Client: The target is a bacterial PadR-family transcriptional regulator, and the site mixes aromatic side chains with lysines, arginines and a few acids. How does an antibody Fv cover the greasy rings while accommodating the charges beside them?

Target sequence: MERNQGNLLQGTLDLLILKAIGDGEFHGLGIARRVEQITGDTFKVRPGSLFPALHRMEEAGWLKSFWGASENNRRAKYYRRTKAGERQLGVETEQWTTISRAIGHALKTT

Starting Fv: VH: QVQLVQSGAEVKKPGSSVKVSCKASGYTFKDYPIEWVRQAPGQGLEWMGIIEIEYDEIDYNQRFKGRVTITADESTSTAYMELSSLRSEDTAVYYCARWENEGGKQKMLWGQGTLVTVSS VL: DIVMTQTPLSLSVTPGQPASISCRSSQSVLTSKGINELHWYLQKPGQSPQLLIYEGSNRASGVPDRFSGSGSGTDFTLKISRVEAEDVGVYYCMQFLKPPGTFGQGTKLEIK

Folding the sequences together gives this model.
């Protein structure tokens, strides 16, 4: 996972971003922090990986961006998940659940 | 003092490009987005784009169809707006601006404006 | 793009009298957090614009209390309780809920 984070994690990062945003609206640093929280600090997201993913996901229609005030009344770019993004998370979650059950079954067989 | 100082007036031919600079001083440059607004003679204000400098997050007014490029150089605390394929209707005063919090209230800091004249 | 429509486009006011400027947006400028991304600017003759009202109703730093903003969603009003000579200029409403930011056409205020 950590050895080739850019390549290995791209699809995984998209999934985690969709989960981390949920129905909320977050600046990129907020998204990164949220991903760390929901993964128990196992997965750290750097700006160099995060922002390209956010831009690609917006092009795919899974996210929408908008400009709003930050905590210090500075303008900042925020992201929210779209209905298409919600559907994508659902599909990806089901696929991961299926894979996880299959692998778990395999690892328990003699 | 917190300031935005823009480059001087320019006269350009149609089809060329112009790059207007906006030098910031008196604050941490990367912490505040820079917006660009223009005003043709006798006309209203037109928003061109915005850059969040620390993370290089940029949005443009698509009315310009990819002719505008906004950049920033943190080492010189200078933002730039480049407008290409100039037309006579691009004759305008170009402003840079940023939001500022002063005593819990908002304020906006504007550059002095840069007149760009496009003559055929 | 969100279209911003100001009325009137021109005002001529006797000093000491009130003035009112309307701004209507083609779609709501209210955020999911209940904040109107609607701002008012004044451009005095020969000057850069200056912020008067932000987020619909908040006076910017240094703006006299004779200026007030009201409204929500799509309908907004800027009021000047007693117009003074220094208030001459062009007033713009502006939204930034969605890029591109968009301005109204401007309202020119003159003294009779």
């Amino acid at each position: 996972m950590e050895r080739n984070q850019g390549n290995l994690l791209q699809g995984t990062l998209d999934l985690l971003i969709l989960k981390a945003i949920g129905d909320g609206e977050f600046h990129g640093l907020g998204i990164a922090r949220r991903v760390e929280q929901i993964t128990g600090d196992t997965f750290k997201v750097r700006p160099g990986s995060l922002f390209p993913a956010l831009h690609r996901m917006e092009e795919a229609g899974w996210l929408k961006s908008f400009w709003g005030a930050s905590e210090n009344n500075r303008r900042a770019k925020y992201y929210r998940r779209t209905k298409a993004g919600e559907r994508q998370l659902g599909v990806e979650t089901e696929q991961w659940t299926t894979i996880s059950r299959a692998i778990g079954h395999a690892l328990k067989t003699t | 003092q917190v300031q935005l100082v823009q480059s001087g007036a320019e006269v350009k031919k149609p089809g060329s490009s112009v790059k207007v600079s906006c030098k910031a001083s008196g604050y941490t440059f990367k912490d505040y987005p820079i917006e660009w607004v223009r005003q043709a003679p006798g006309q209203g204000l037109e928003w061109m784009g915005i850059i969040e400098i620390e993370y290089d997050e940029i949005d443009y007014n698509q009315r310009f169809k990819g002719r505008v490029t906004i950049t920033a150089d943190e080492s010189t605390s200078t933002a730039y707006m480049e407008l290409s394929s100039l037309r006579s209707e691009d004759t305008a005063v170009y402003y840079c601006a940023r939001w500022e919090n002063e005593g819990g209230k908002q304020k906006m800091l504007w550059g002095q404006g840069t007149l760009v004249t496009v003559s055929s | 793009d969100i279209v911003m429509t100001q009325t009137p486009l021109s005002l001529s006011v006797t000093p000491g009298q009130p003035a009112s400027i309307s701004c209507r947006s083609s779609q709501s400028v209210l955020t999911s957090k209940g904040i109107n991304e609607l701002h008012w600017y004044l451009q005095k003759p020969g000057q850069s614009p200056q912020l008067l009202i932000y987020e619909g109703s908040n006076r910017a730093s240094g703006v006299p209390d004779r200026f007030s903003g009201s409204g929500s969603g799509t309908d907004f009003t800027l009021k000047i309780s007693r117009v003074e000579a220094e208030d001459v200029g062009v007033y713009y409403c502006m939204q930034f809920l969605k890029p591109p930011g968009t301005f109204g056409q401007g309202t020119k205020l003159e003294i009779k």

Consultant: We can compare each design with the reference, the best one so far. Every structure and verdict here comes from computation, not measurement. H: and L: mark the binder's heavy and light chains, target residues have no prefix, and numbering is sequential along each chain.

Client: H:N101, in CDR-H3, only grazes N72 and N73. Does H:N101S confer improved recognition of the target?

Consultant: No; predicted recognition is essentially unaffected, and the reference stays. Serine hydrogen-bonds to N73, apparently for little net gain.

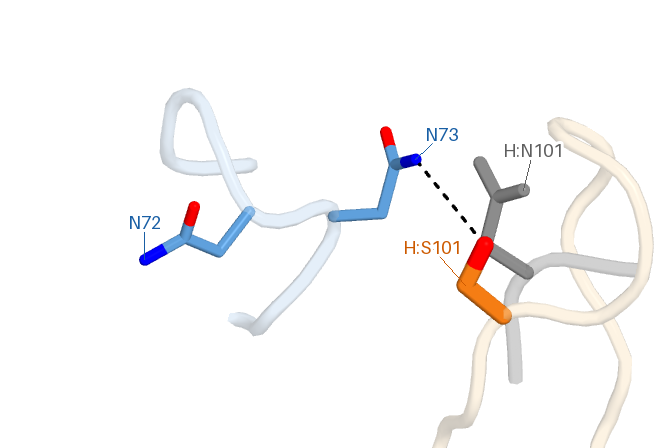
H:N101S beside N72 and N73, with the old side chain gray, the new one orange and target residues blue. The close-ups each come from a single predicted structure, whose polar contacts are dashed; the description keeps to bonds found in a majority of the models.

Client: H:P33, in CDR-H1, rests against R75. Does H:P33W weaken or strengthen the association?

Consultant: It is predicted to weaken it. No reliable pose emerges, but tryptophan may be too bulky for proline's space.

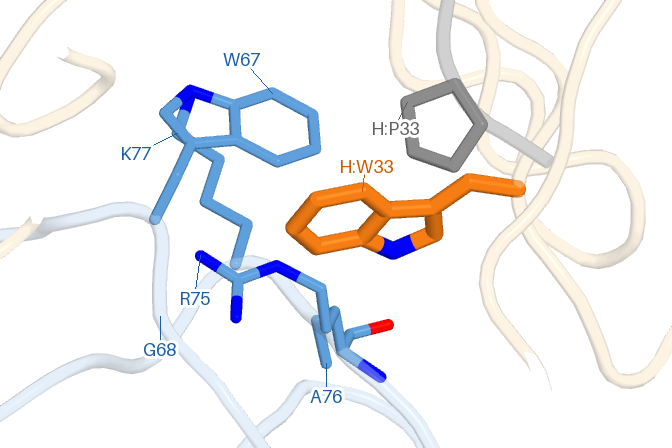
H:P33W with W67, R75 and K77.

Client: In CDR-L3, L:F96 contacts W67 and R75, while L:L97 brushes F66. Is L:F96M+L:L97W a stronger binder?

Consultant: Yes, stronger as modelled, and it becomes the reference. Methionine keeps W67, and tryptophan lies against F66 and R80. H:P33 gains contact with W67 while L:P99 loses it, and L:H39 loses its hydrogen bond to R75. A broad indole plausibly suits an aromatic ring and an arginine, though neither substitution is tested alone.

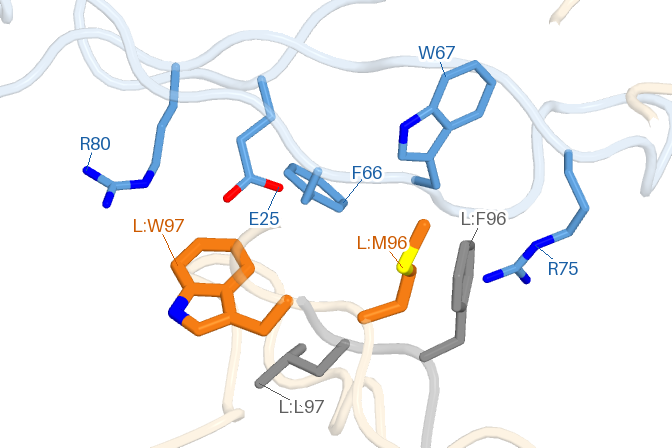
L:F96M+L:L97W with F66, W67, R75 and R80.

Client: H:E57, in CDR-H2, touches F51 and K77 and hydrogen-bonds to H55 and Y79; L:M96 meets W67. Does H:E57F+L:M96Y strengthen the binder's hold?

Consultant: No, computed binding gets far weaker, with no dependable pose. Phenylalanine cannot make glutamate's hydrogen bonds, and tyrosine might fit poorly beside W67; either could be responsible.

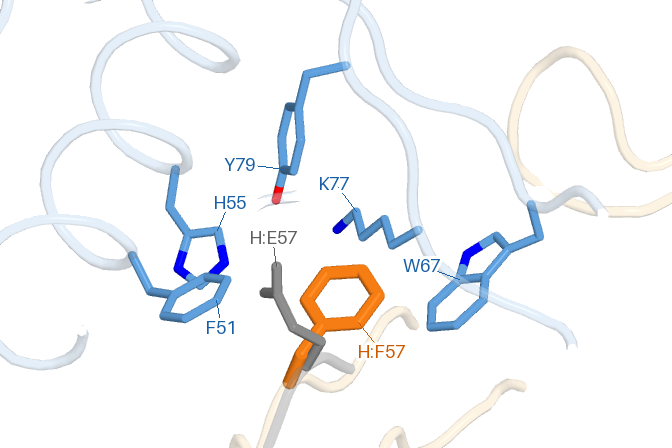
H:E57F laid onto the earlier design's pose, with F51, H55, K77 and Y79.

Client: L:E55, in CDR-L2, forms a salt bridge with R75, and L:M96 still meets W67. Does L:E55L+L:M96V hold on more tightly?

Consultant: Seemingly not; its predicted grip loosens. The new contacts are uncertain, so the cost could lie in the missing charge, valine's shorter reach, or both.

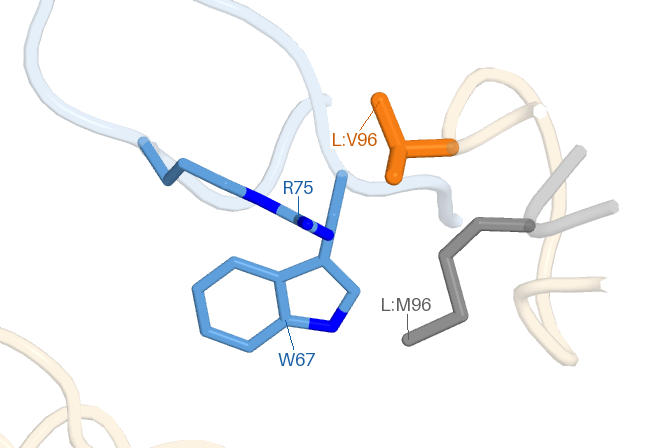
L:M96V with W67 and R75.

Client: In this reference too, H:N101 skims N72 and N73. Evaluate H:N101S here: better binder, worse binder, or equivalent?

Consultant: Equivalent, by prediction, so asparagine stays. Serine only brushes N73, probably trading one marginal contact for another.

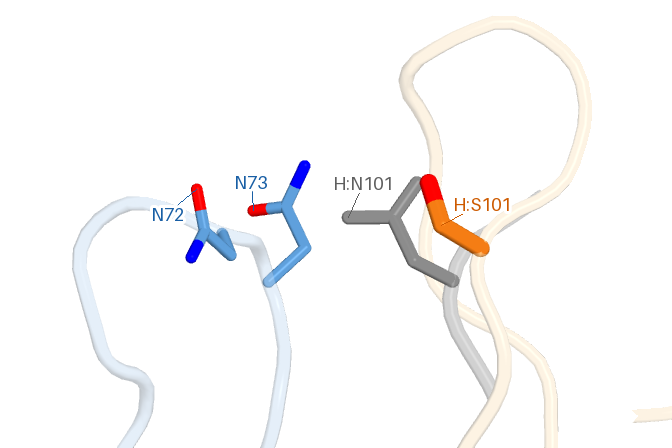
H:N101S with N72 and N73.

Client: H:Y55, in CDR-H2, nestles against L29, P47 and F51. Does H:Y55F improve recognition?

Consultant: No; modelled recognition is about the same, and tyrosine stays. Phenylalanine covers the same hydrophobic patch, suggesting that the hydroxyl adds little.

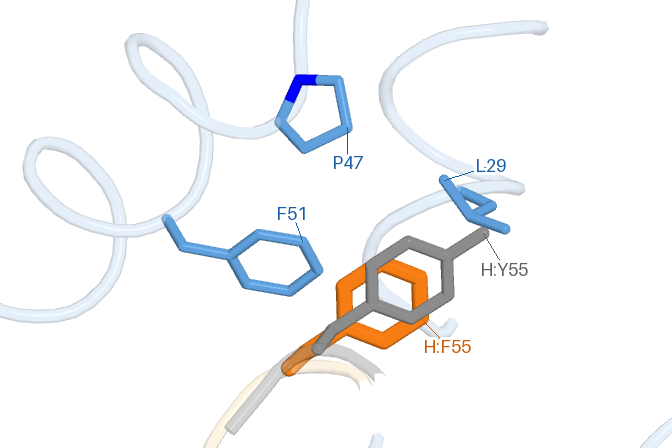
H:Y55F with L29, P47 and F51.

Client: H:G104, in CDR-H3, has no consistent contact with the target. Does H:G104S weaken or strengthen the association?

Consultant: Neither, in the predictions, so it is not kept. Serine finds no steady partner either, which may explain why, although H:N101 gains a hydrogen bond to the N73 backbone.

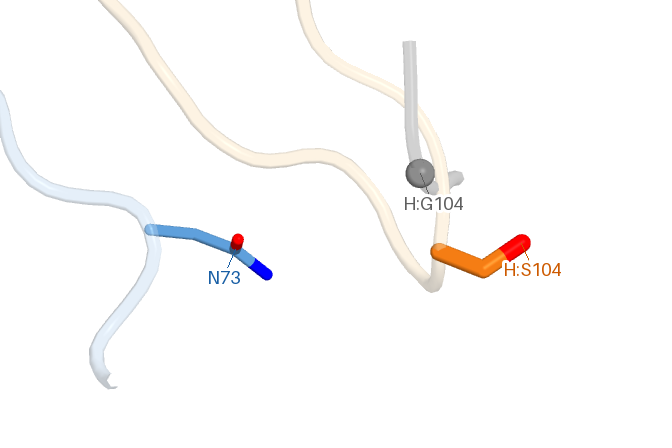
H:G104S with N73.

Client: L:K33, in CDR-L1, makes only glancing contact with E25. Is L:K33F a stronger binder?

Consultant: No, it is expected to be far weaker. There is no trustworthy pose, and so slight a contact doesn't explain so large a loss. Longer-range attraction between lysine and E25 is one possibility.

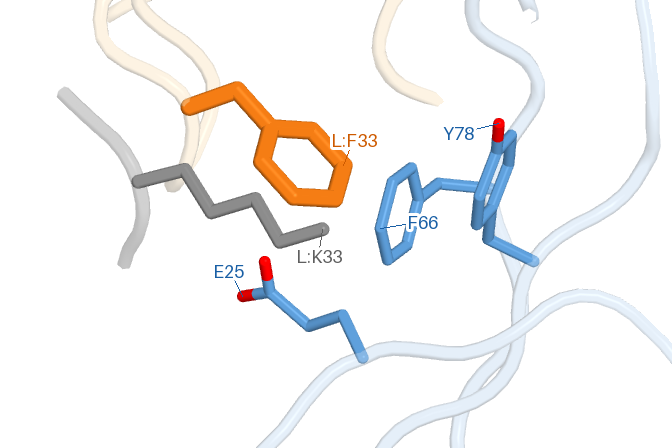
L:K33F with E25, F66 and Y78.

Client: L:E37, also in CDR-L1, makes a salt bridge with R75. Does L:E37I strengthen the binder's hold?

Consultant: Yes, it greatly strengthens predicted binding, making this the reference. Isoleucine gives up the salt bridge and sits against F66. Burying a carboxylate means stripping away its water, so a nonpolar side chain beside that ring is probably the better bargain.

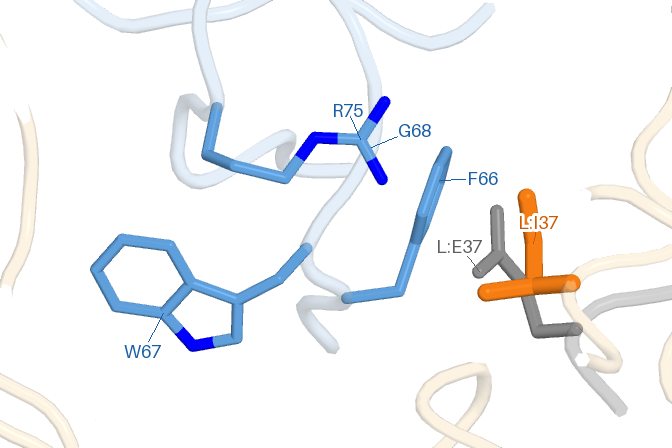
L:E37I with F66, W67 and R75.

Client: H:W99, in CDR-H3, leans on R75. Does the H:W99Q variant hold on more tightly?

Consultant: Seemingly not; its computed grip stays similar, and tryptophan remains. Glutamine touches R74 and hydrogen-bonds to the backbone of N73 and R75, while H:E35 gains a salt bridge with R75. These polar contacts may offset the lost ring.

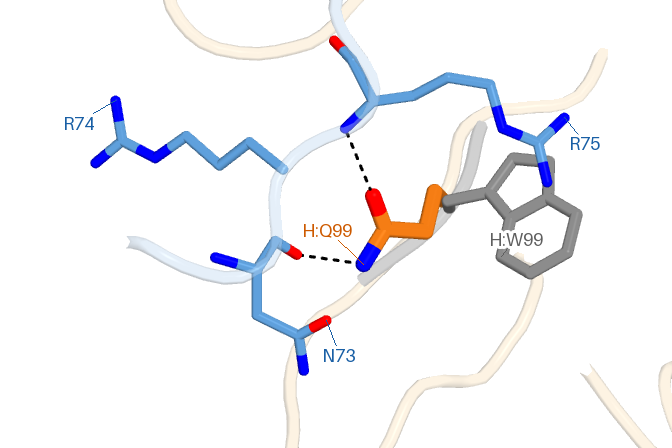
H:W99Q with N73, R74 and R75.

Client: H:D31, in CDR-H1, lies against R74 and pairs with its charge. Evaluate H:D31A: better, worse, or equivalent?

Consultant: Equivalent as modelled, so the reference stands. Alanine hardly reaches R74. Perhaps the salt bridge is worth little because water competes for both charges.

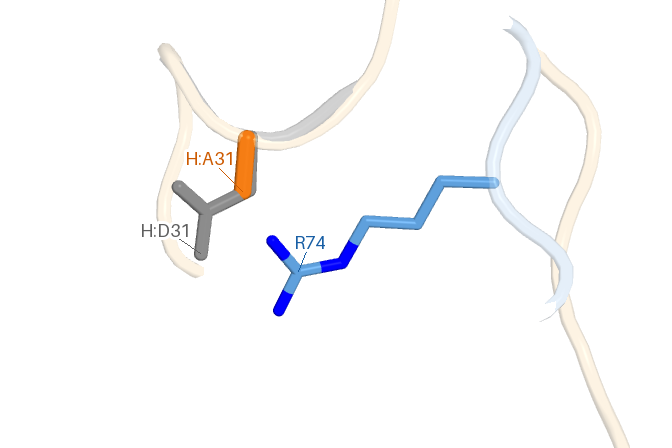
H:D31A with R74.

Client: H:N101 now rests against N73, and L:W97 against F66 and R80. Does H:N101S+L:W97V confer improved recognition?

Consultant: No, predicted recognition worsens. Serine just grazes N73, valine scarcely reaches S65 and F66, and L:I37 loses its contact with F66. Since H:N101S alone is neutral in earlier references, losing the indole is the likelier cause.

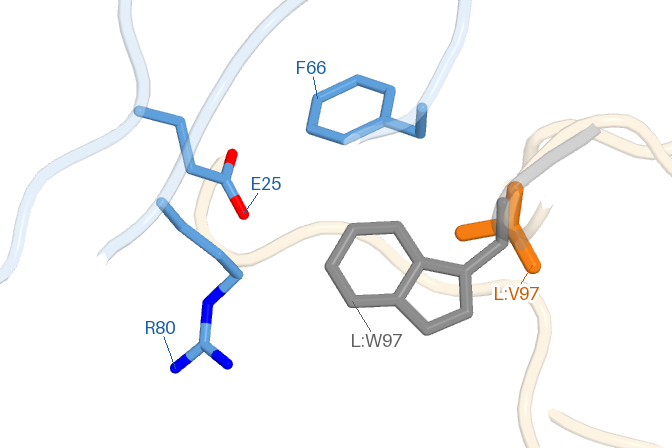
L:W97V with E25, F66 and R80.

Client: L:K98, in CDR-L3, lightly touches S65. Does L:K98E weaken or strengthen the association?

Consultant: It strengthens it in the predictions, and this design becomes the reference. Glutamate forms a salt bridge with K64, so reversing the charge plausibly turns repulsion into attraction.

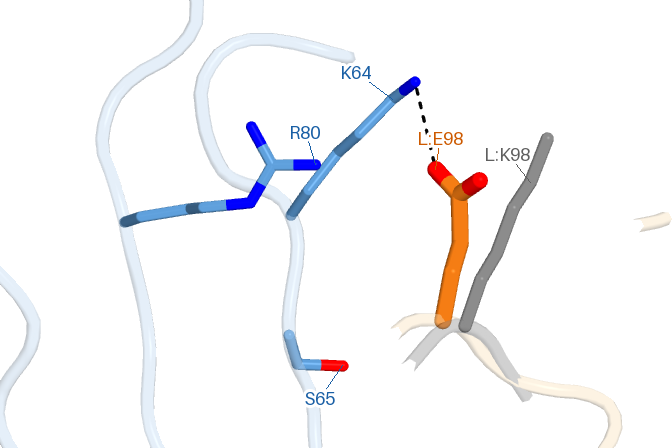
L:K98E with K64, S65 and R80.

Client: Which design ranks best overall?

Consultant: The one carrying L:E37I+L:F96M+L:L97W+L:K98E. It is predicted to bind far better than the start, with a confidently modelled interface.

Its sequence: VH: QVQLVQSGAEVKKPGSSVKVSCKASGYTFKDYPIEWVRQAPGQGLEWMGIIEIEYDEIDYNQRFKGRVTITADESTSTAYMELSSLRSEDTAVYYCARWENEGGKQKMLWGQGTLVTVSS VL: DIVMTQTPLSLSVTPGQPASISCRSSQSVLTSKGINILHWYLQKPGQSPQLLIYEGSNRASGVPDRFSGSGSGTDFTLKISRVEAEDVGVYYCMQMWEPPGTFGQGTKLEIK

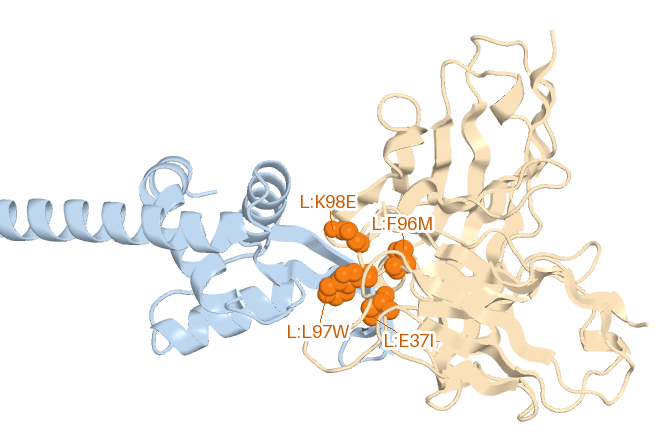
The whole final complex, with the target pale blue, the binder pale orange and side chains that differ from the start as orange spheres.

Client: What does this target want from a binder?

Consultant: The predictions favor nonpolar cover for its aromatic rings: L:I37 and a large ring at L:97 against F66; L:M96, H:I50 and compact H:P33 around W67; and tyrosine or phenylalanine at H:55 against L29, P47 and F51. Around these, the best design sets acids opposite lysines, L:E98 with K64 and H:D59 with K77, and has hydrogen bonds from H:E57 to Y79 and L:S32 to E25.

Salt bridges are not equally valuable: the one at H:31 appears dispensable, and L:37 does far better with isoleucine. H:99 tolerates glutamine, and H:101 and H:104 tolerate serine. The predictions argue against tryptophan at H:33 and phenylalanine at L:33. More tentatively, because those substitutions come in pairs, they disfavor shrinking L:W97, putting tyrosine or valine at L:96, and replacing H:E57 or L:E55 with a hydrophobic residue.